# A nanobody against a DUF433 protein from Nostocales

A lone tyrosine, set in a helix among charged and nonpolar neighbors, marks the site examined here on a DUF433 domain-containing protein from Nostocales. The binder is a nanobody (VHH), changed one mutation at a time. All structures and outcomes are computed, so gains and losses describe predicted interfaces and not measured affinities.

Target sequence: MEPQLIQSSPEILSGTPVFYGTRVPVQTLIDYLKAGESASHTLRERLDDFLEDFPTVSRVQATAFLESLCCKNKYRS

Starting nanobody: QVQLQESGGGLVQAGGSLRLSCAVSGIIVSRGPNYWYRQAPGKQRELVAIIFRKGRTRYADSAKGRFTISRDNTKNTVYLQMDNLKPEDTAVYYCNAFWGDDMYWGQGTQVTVSS

Folding the sequences together gives this model.
């Protein structure tokens, strides 16, 4: 089986997509990256803030999710 | 049993102020990050403000300089002070908290800003 990055279950936040093995919505990471587009906060710092606040999500999971969005939405084959 | 109950919404004139409250029971608000989100009709829900576990704050650009998130640990309550309100701030405002590896949401409070 291929490893899953995201899981959805009706019993987890009413089916909201979460990082596999957690109850943390993938949208929450996106929200952290979009909030406060100030010059004093890089995307790396925003990712670090997210990982500090949601310790059940690993850096590997978060990074892999972001890479999957880049490949699907922005990156051309 | 974790409950988040927002209050303080209502109708206000443009340029006015409101303070939203999120009374929390079943968890200790200062042990995790707390958030305010809003959702306008026909729009996706958007993050407005964060107060991190250690007390640092961050704001969406639309809220920066006008809104202030704060926490009163003795009342176990999170606040959103909203100043210089604009019609574009009209939305349902939700508080949200992360605790015990789970996220908790309130039911929302309506804020309507008239011109």

Residues are numbered sequentially along each chain, not by an antibody scheme.

## CDR3 and CDR2 at the target surface

The first variant carries D101Y in CDR3. The starting nanobody cannot be placed reliably on the target, so D101 has no assignable partners. Predicted affinity is about the same, and the starting design is kept. With an aromatic ring replacing the carboxylate, the placement remains uncertain.

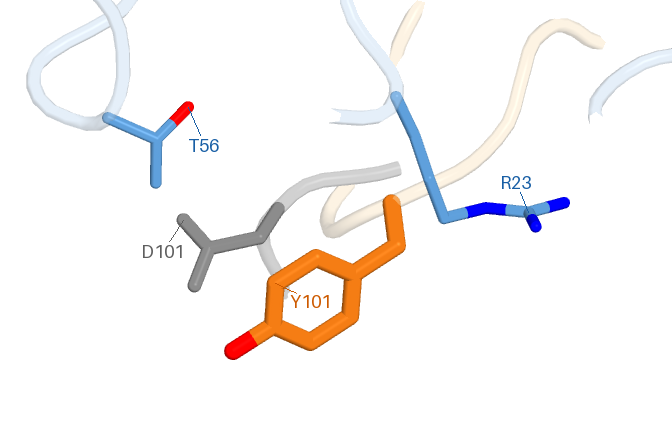
Nanobody mutation D101Y, with the old side chain in gray, the new one in orange, and target residues R23 and T56 in blue. These views use one predicted model apiece and draw its polar contacts as dashes; only those that persist from model to model count as bonds in the text.

M103Y replaces a flexible CDR3 methionine, also without defined contacts, with tyrosine. The calculation is essentially indifferent, and the mutation is dropped. No dependable binding geometry emerges.

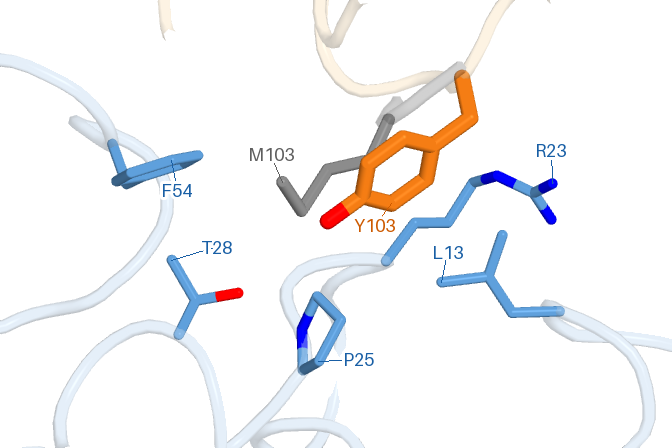
M103Y, shown with target residues L13, R23, P25, T28 and F54.

In CDR2, Y59F removes the hydroxyl from a tyrosine whose partners are likewise unknown. There is no appreciable predicted gain or loss, so Y59 stays. The model is still too uncertain to show a role for the hydroxyl.

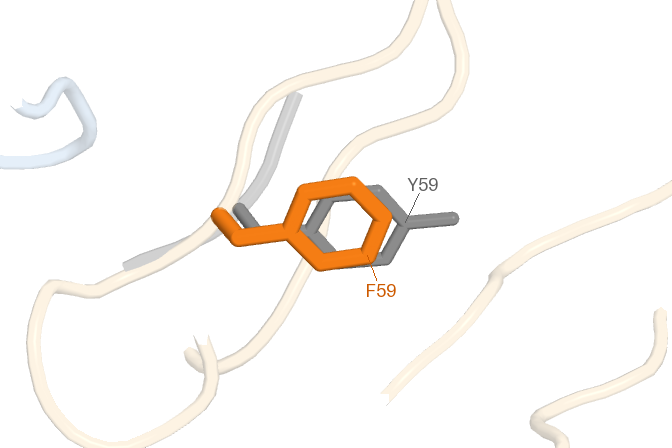
Y59F, with no target residue close enough to be drawn.

K54N exchanges a CDR2 lysine, again with no established contacts, for a shorter, neutral amide. The predicted stability of the complex hardly moves, and its orientation is unresolved. The starting sequence remains the best design so far.

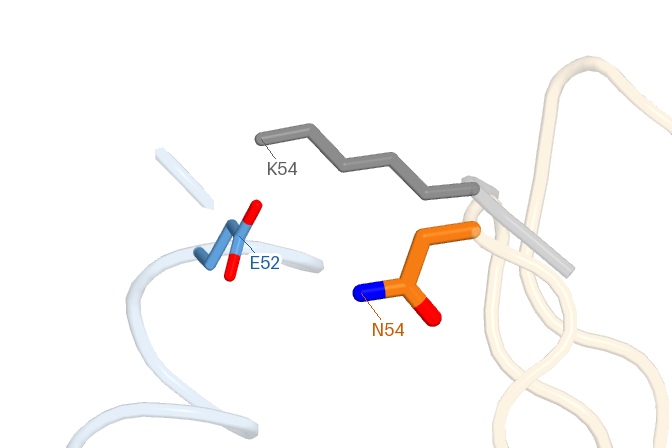
K54N, shown with target residue E52.

## CDR2 and the surface around target D49

F52K puts a flexible cation in place of a CDR2 phenylalanine that has no reliably modelled partner. The result is a large predicted gain, and this variant becomes the best design so far. The nanobody now adopts a defined position, in which K52 forms salt bridges with target D49, E52 and D53, hydrogen-bonds to the D49 backbone and rests against D53. An ammonium group complements this cluster of carboxylates as a phenyl ring cannot, which probably anchors the complex.

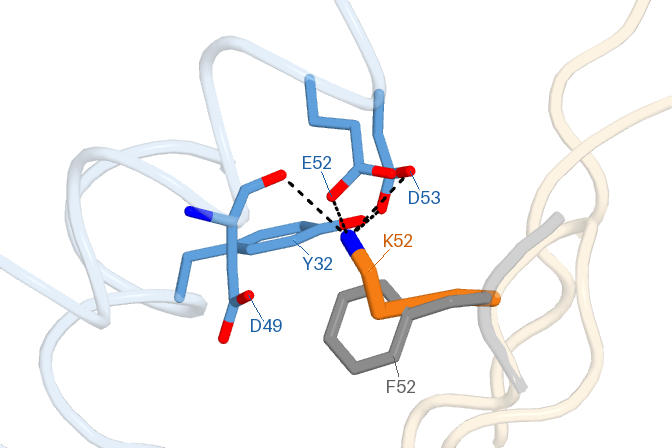
F52K, shown with target residues Y32, D49, E52 and D53.

R58L changes a CDR2 arginine that lies against target G36, E37 and H41 and forms salt bridges with E37 and D49. Predicted affinity is higher, and the mutation is carried forward with F52K. The leucine contacts target Y32, G36, E37 and D49, while nanobody R56 gains a salt bridge to D49. A compact nonpolar group seems to fit this spot better, with a neighbor taking over some of the charge pairing.

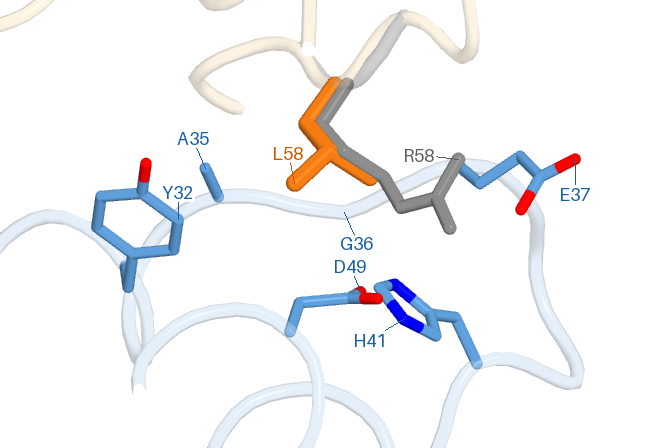
R58L, shown with target residues Y32, G36, E37, H41 and D49.

## CDR3 and the target loops

F98A trims a CDR3 phenylalanine, which leans on target F54, to a methyl group. The calculation favors it, making F52K/R58L/F98A the best design so far. A98 still touches F54, and the contacts change farther along the loop. Nanobody D101 gains hydrogen bonds to target T56 and the R23 backbone, along with contact with V24. The D101 backbone loses its own hydrogen bond to R23, and nanobody M103 leaves target P25. Removing the ring may let CDR3 settle into a better arrangement.

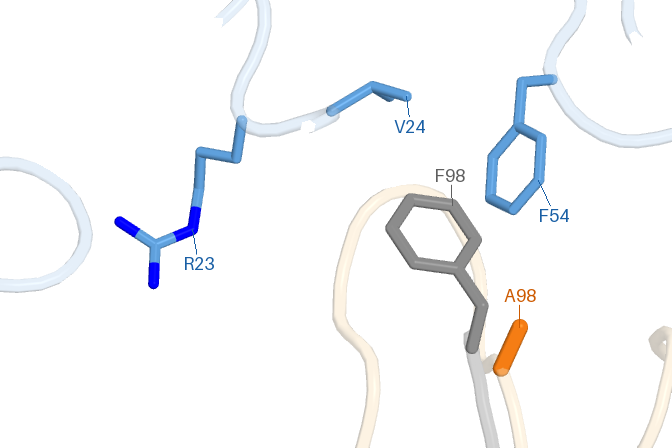
F98A, shown with target residues R23, V24 and F54.

D101Q substitutes a longer, neutral amide for the aspartate that now touches target R23, V24 and T56 and hydrogen-bonds to T56 and the R23 backbone. This is predicted to destabilize the complex, and D101 is retained. Glutamine keeps only its packing against T56, suggesting that the hydrogen bonds depend on the reach or charge of aspartate.

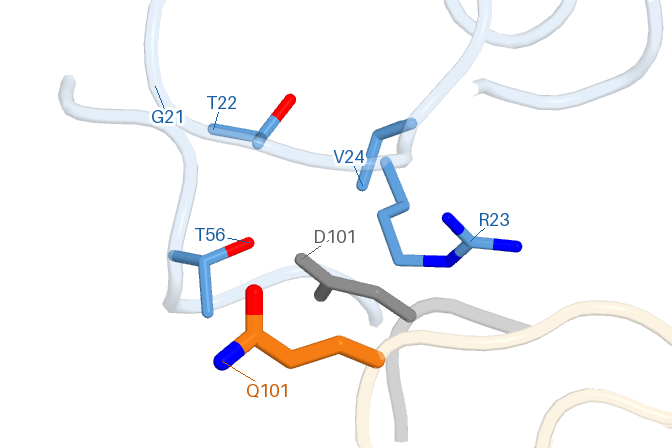
D101Q, shown with target residues G21, T22, R23, V24 and T56.

## CDR1 and CDR2 around target Y32, E37 and D53

R56Y alters the CDR2 arginine that lies along target E37 and pairs with the charges of E37 and D49. The variant shows a predicted loss and is set aside. Tyrosine finds no persistent partner on the target, so the missing salt bridges are the likely cost.

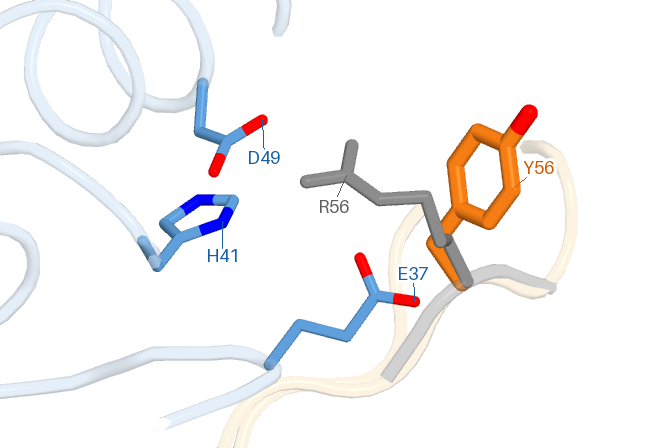
R56Y, shown with target residues E37, H41 and D49.

In CDR1, P33K introduces lysine where proline rests on target D53. Predicted affinity is much lower, and proline stays. K33 touches target D53 and F54 and hydrogen-bonds to the D53 backbone, and nanobody M103 also reaches F54. However, nanobody K52 loses its packing against target D49, and D101 loses its hydrogen bond to the target R23 backbone. The small, rigid proline may maintain a loop shape that supports the surrounding contacts.

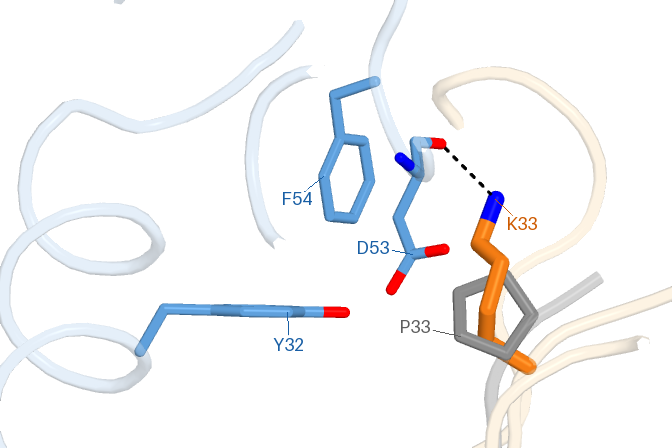
P33K, shown with target residues Y32, D53 and F54.

L58N places a polar amide of similar size where leucine now meets target G36, E37 and D49. It is strongly disfavored by the calculation and is not kept. The nanobody no longer has a reliable placement, so new contacts cannot be assigned. The nonpolar character of leucine plausibly matters more than its size alone.

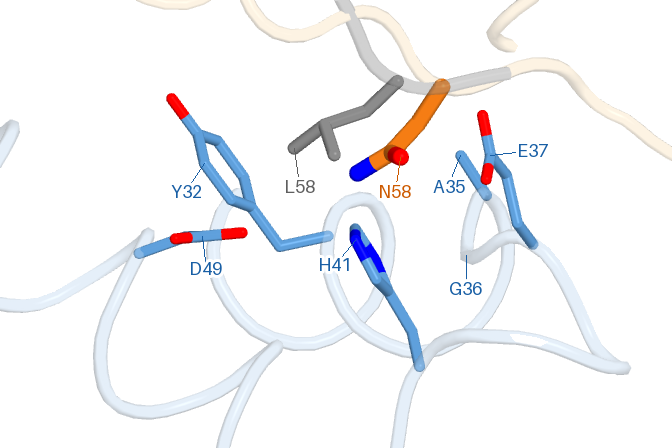
L58N, shown with target residues Y32, G36, E37 and D49.

Y59V puts a small, branched side chain at a position whose backbone hydrogen-bonds to the backbone of target G36. A predicted loss follows, and tyrosine is retained. The hydrogen bond survives, but nanobody Y37 loses its packing against target D31, as does nanobody D101 against target R23. The local contact does not explain the result, and the effect may be indirect.

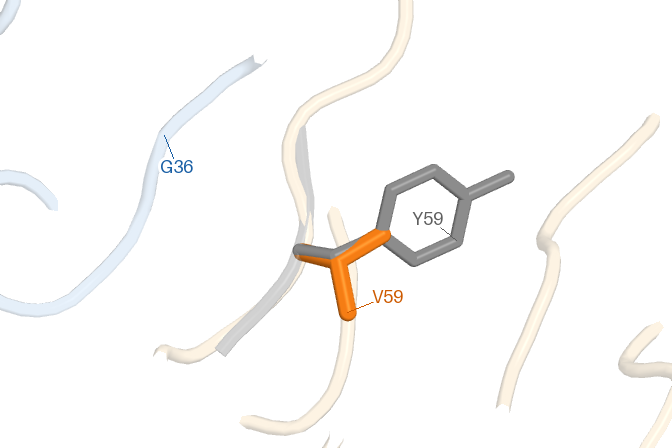
Y59V, shown with target residue G36.

I50K brings a positive charge to a CDR2 position where isoleucine sits against target Y32. The mutation is predicted to destabilize the complex greatly and is discarded. K50 still touches Y32 and adds salt bridges with target D49 and D53, while nanobody L58 loses contact with D49. Nanobody K52 already engages those carboxylates, so the new pairs may not repay the cost of stripping water from another lysine and crowding like charges together.

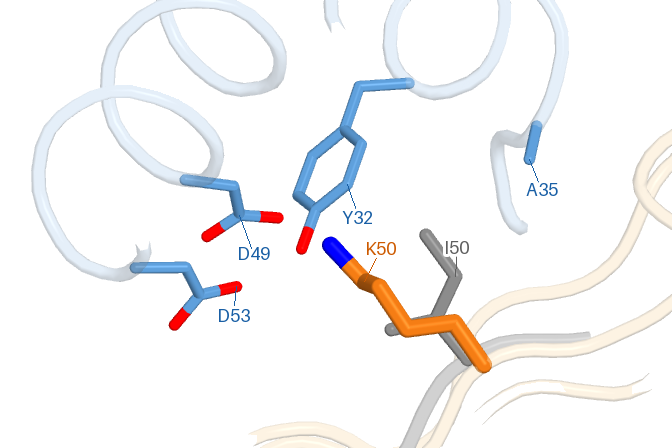
I50K, shown with target residues Y32, A35, D49 and D53.

L58D swaps the leucine lying against target G36, E37 and D49 for a carboxylate. The predicted loss is large, and leucine stays. D58 touches target A35 and G36 but sits near the like charge of D49. Nanobody K52 loses its hydrogen bond to the D49 backbone and its salt bridge to target E52, and new contacts made by nanobody P33, K52 and R53 apparently do not compensate. Repulsion probably contributes, but neutral asparagine also fares badly, which points to lost nonpolar packing as the shared cause.

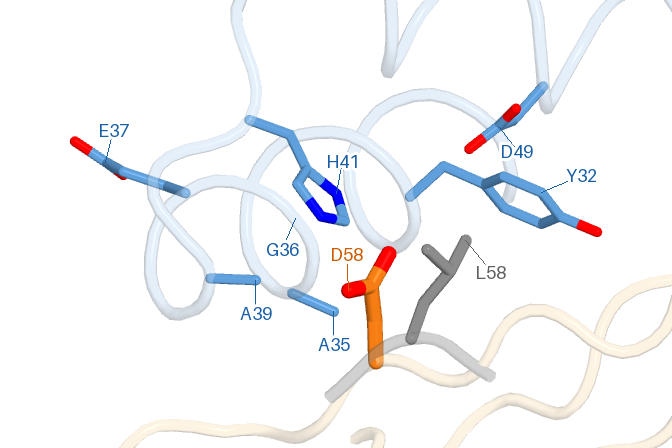
L58D, shown with target residues Y32, A35, G36, E37 and D49.

P33N offers a small polar side chain in place of the proline that contacts target D53. The calculation strongly disfavors it, and the best design so far is unchanged. N33 hydrogen-bonds to D53, but nanobody K52 loses its hydrogen bond to the target D49 backbone. Nanobody Y37 loses packing against target D31, and M103 replaces A98 against target F54. As with lysine, an added hydrogen bond seems a poor exchange for the shape of proline.

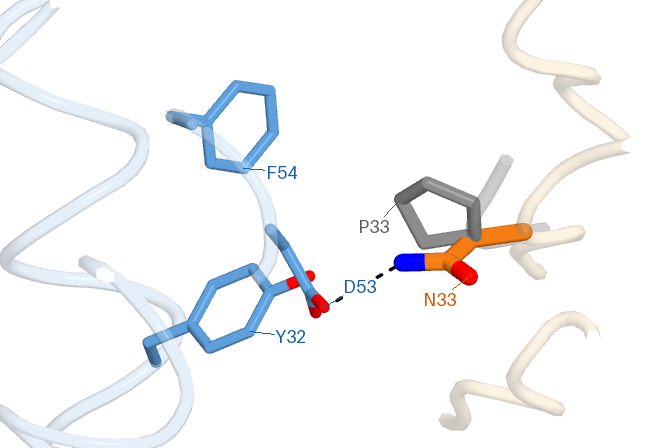
P33N, shown with target residues Y32, D53 and F54.

## CDR3 beside target R23

D101G removes the side chain that contacts target R23, V24 and T56 and hydrogen-bonds to T56 and the R23 backbone. Predicted affinity is lower, so aspartate is kept. Glycine only grazes R23. Together with the glutamine variant, this suggests that the position depends on the specific polar contacts of aspartate.

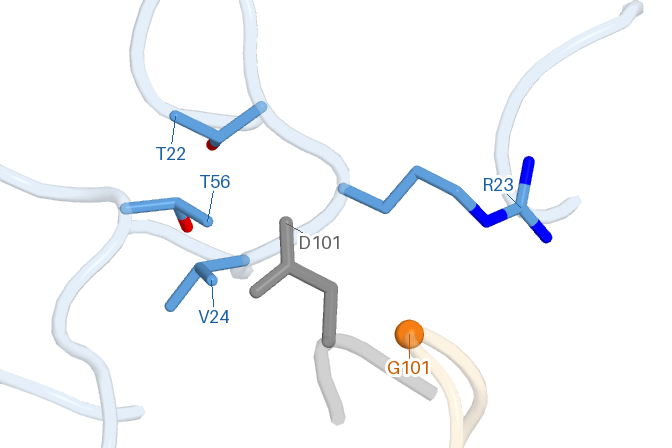
D101G, shown with target residues T22, R23, V24 and T56.

## The interface as a whole

The best design overall is F52K/R58L/F98A. It shows a large predicted gain over the starting nanobody, and its interface is modelled with moderate confidence.

Final nanobody: QVQLQESGGGLVQAGGSLRLSCAVSGIIVSRGPNYWYRQAPGKQRELVAIIKRKGRTLYADSAKGRFTISRDNTKNTVYLQMDNLKPEDTAVYYCNAAWGDDMYWGQGTQVTVSS

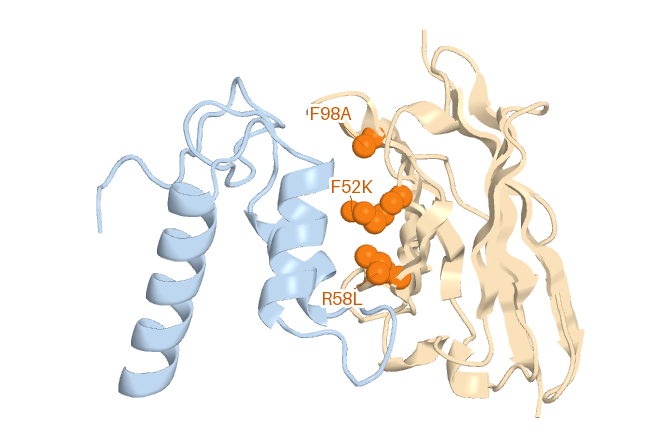
The final complex, with the target in pale blue, the nanobody in pale orange, and the side chains changed by F52K/R58L/F98A as orange spheres.

Against this target, the predictions favor precisely placed positive charge beside nonpolar packing. CDR2 carries much of the interface, with lysine at 52 facing target D49, E52 and D53, and arginine at 56 pairing with E37 and D49. Aliphatic side chains are preferred next to them: isoleucine at 50 against target Y32, and leucine at 58 against G36, E37 and D49.

Elsewhere on the nanobody, the calculation prefers proline at 33, tyrosine over valine at 59, a small alanine at 98, and aspartate at 101 to hydrogen-bond with the target loops. Nanobody Y35, Y37 and D102 make modelled polar contacts with target Y32, D31 and R23, respectively, although no variant tests them.

The predictions argue against polar or charged residues at 58, an extra lysine at 50, replacing the proline at 33, and giving up the charged side chains at 56 and 101. Even on this acidic surface, a new salt bridge or hydrogen bond can come with a predicted loss when neighboring contacts are disturbed.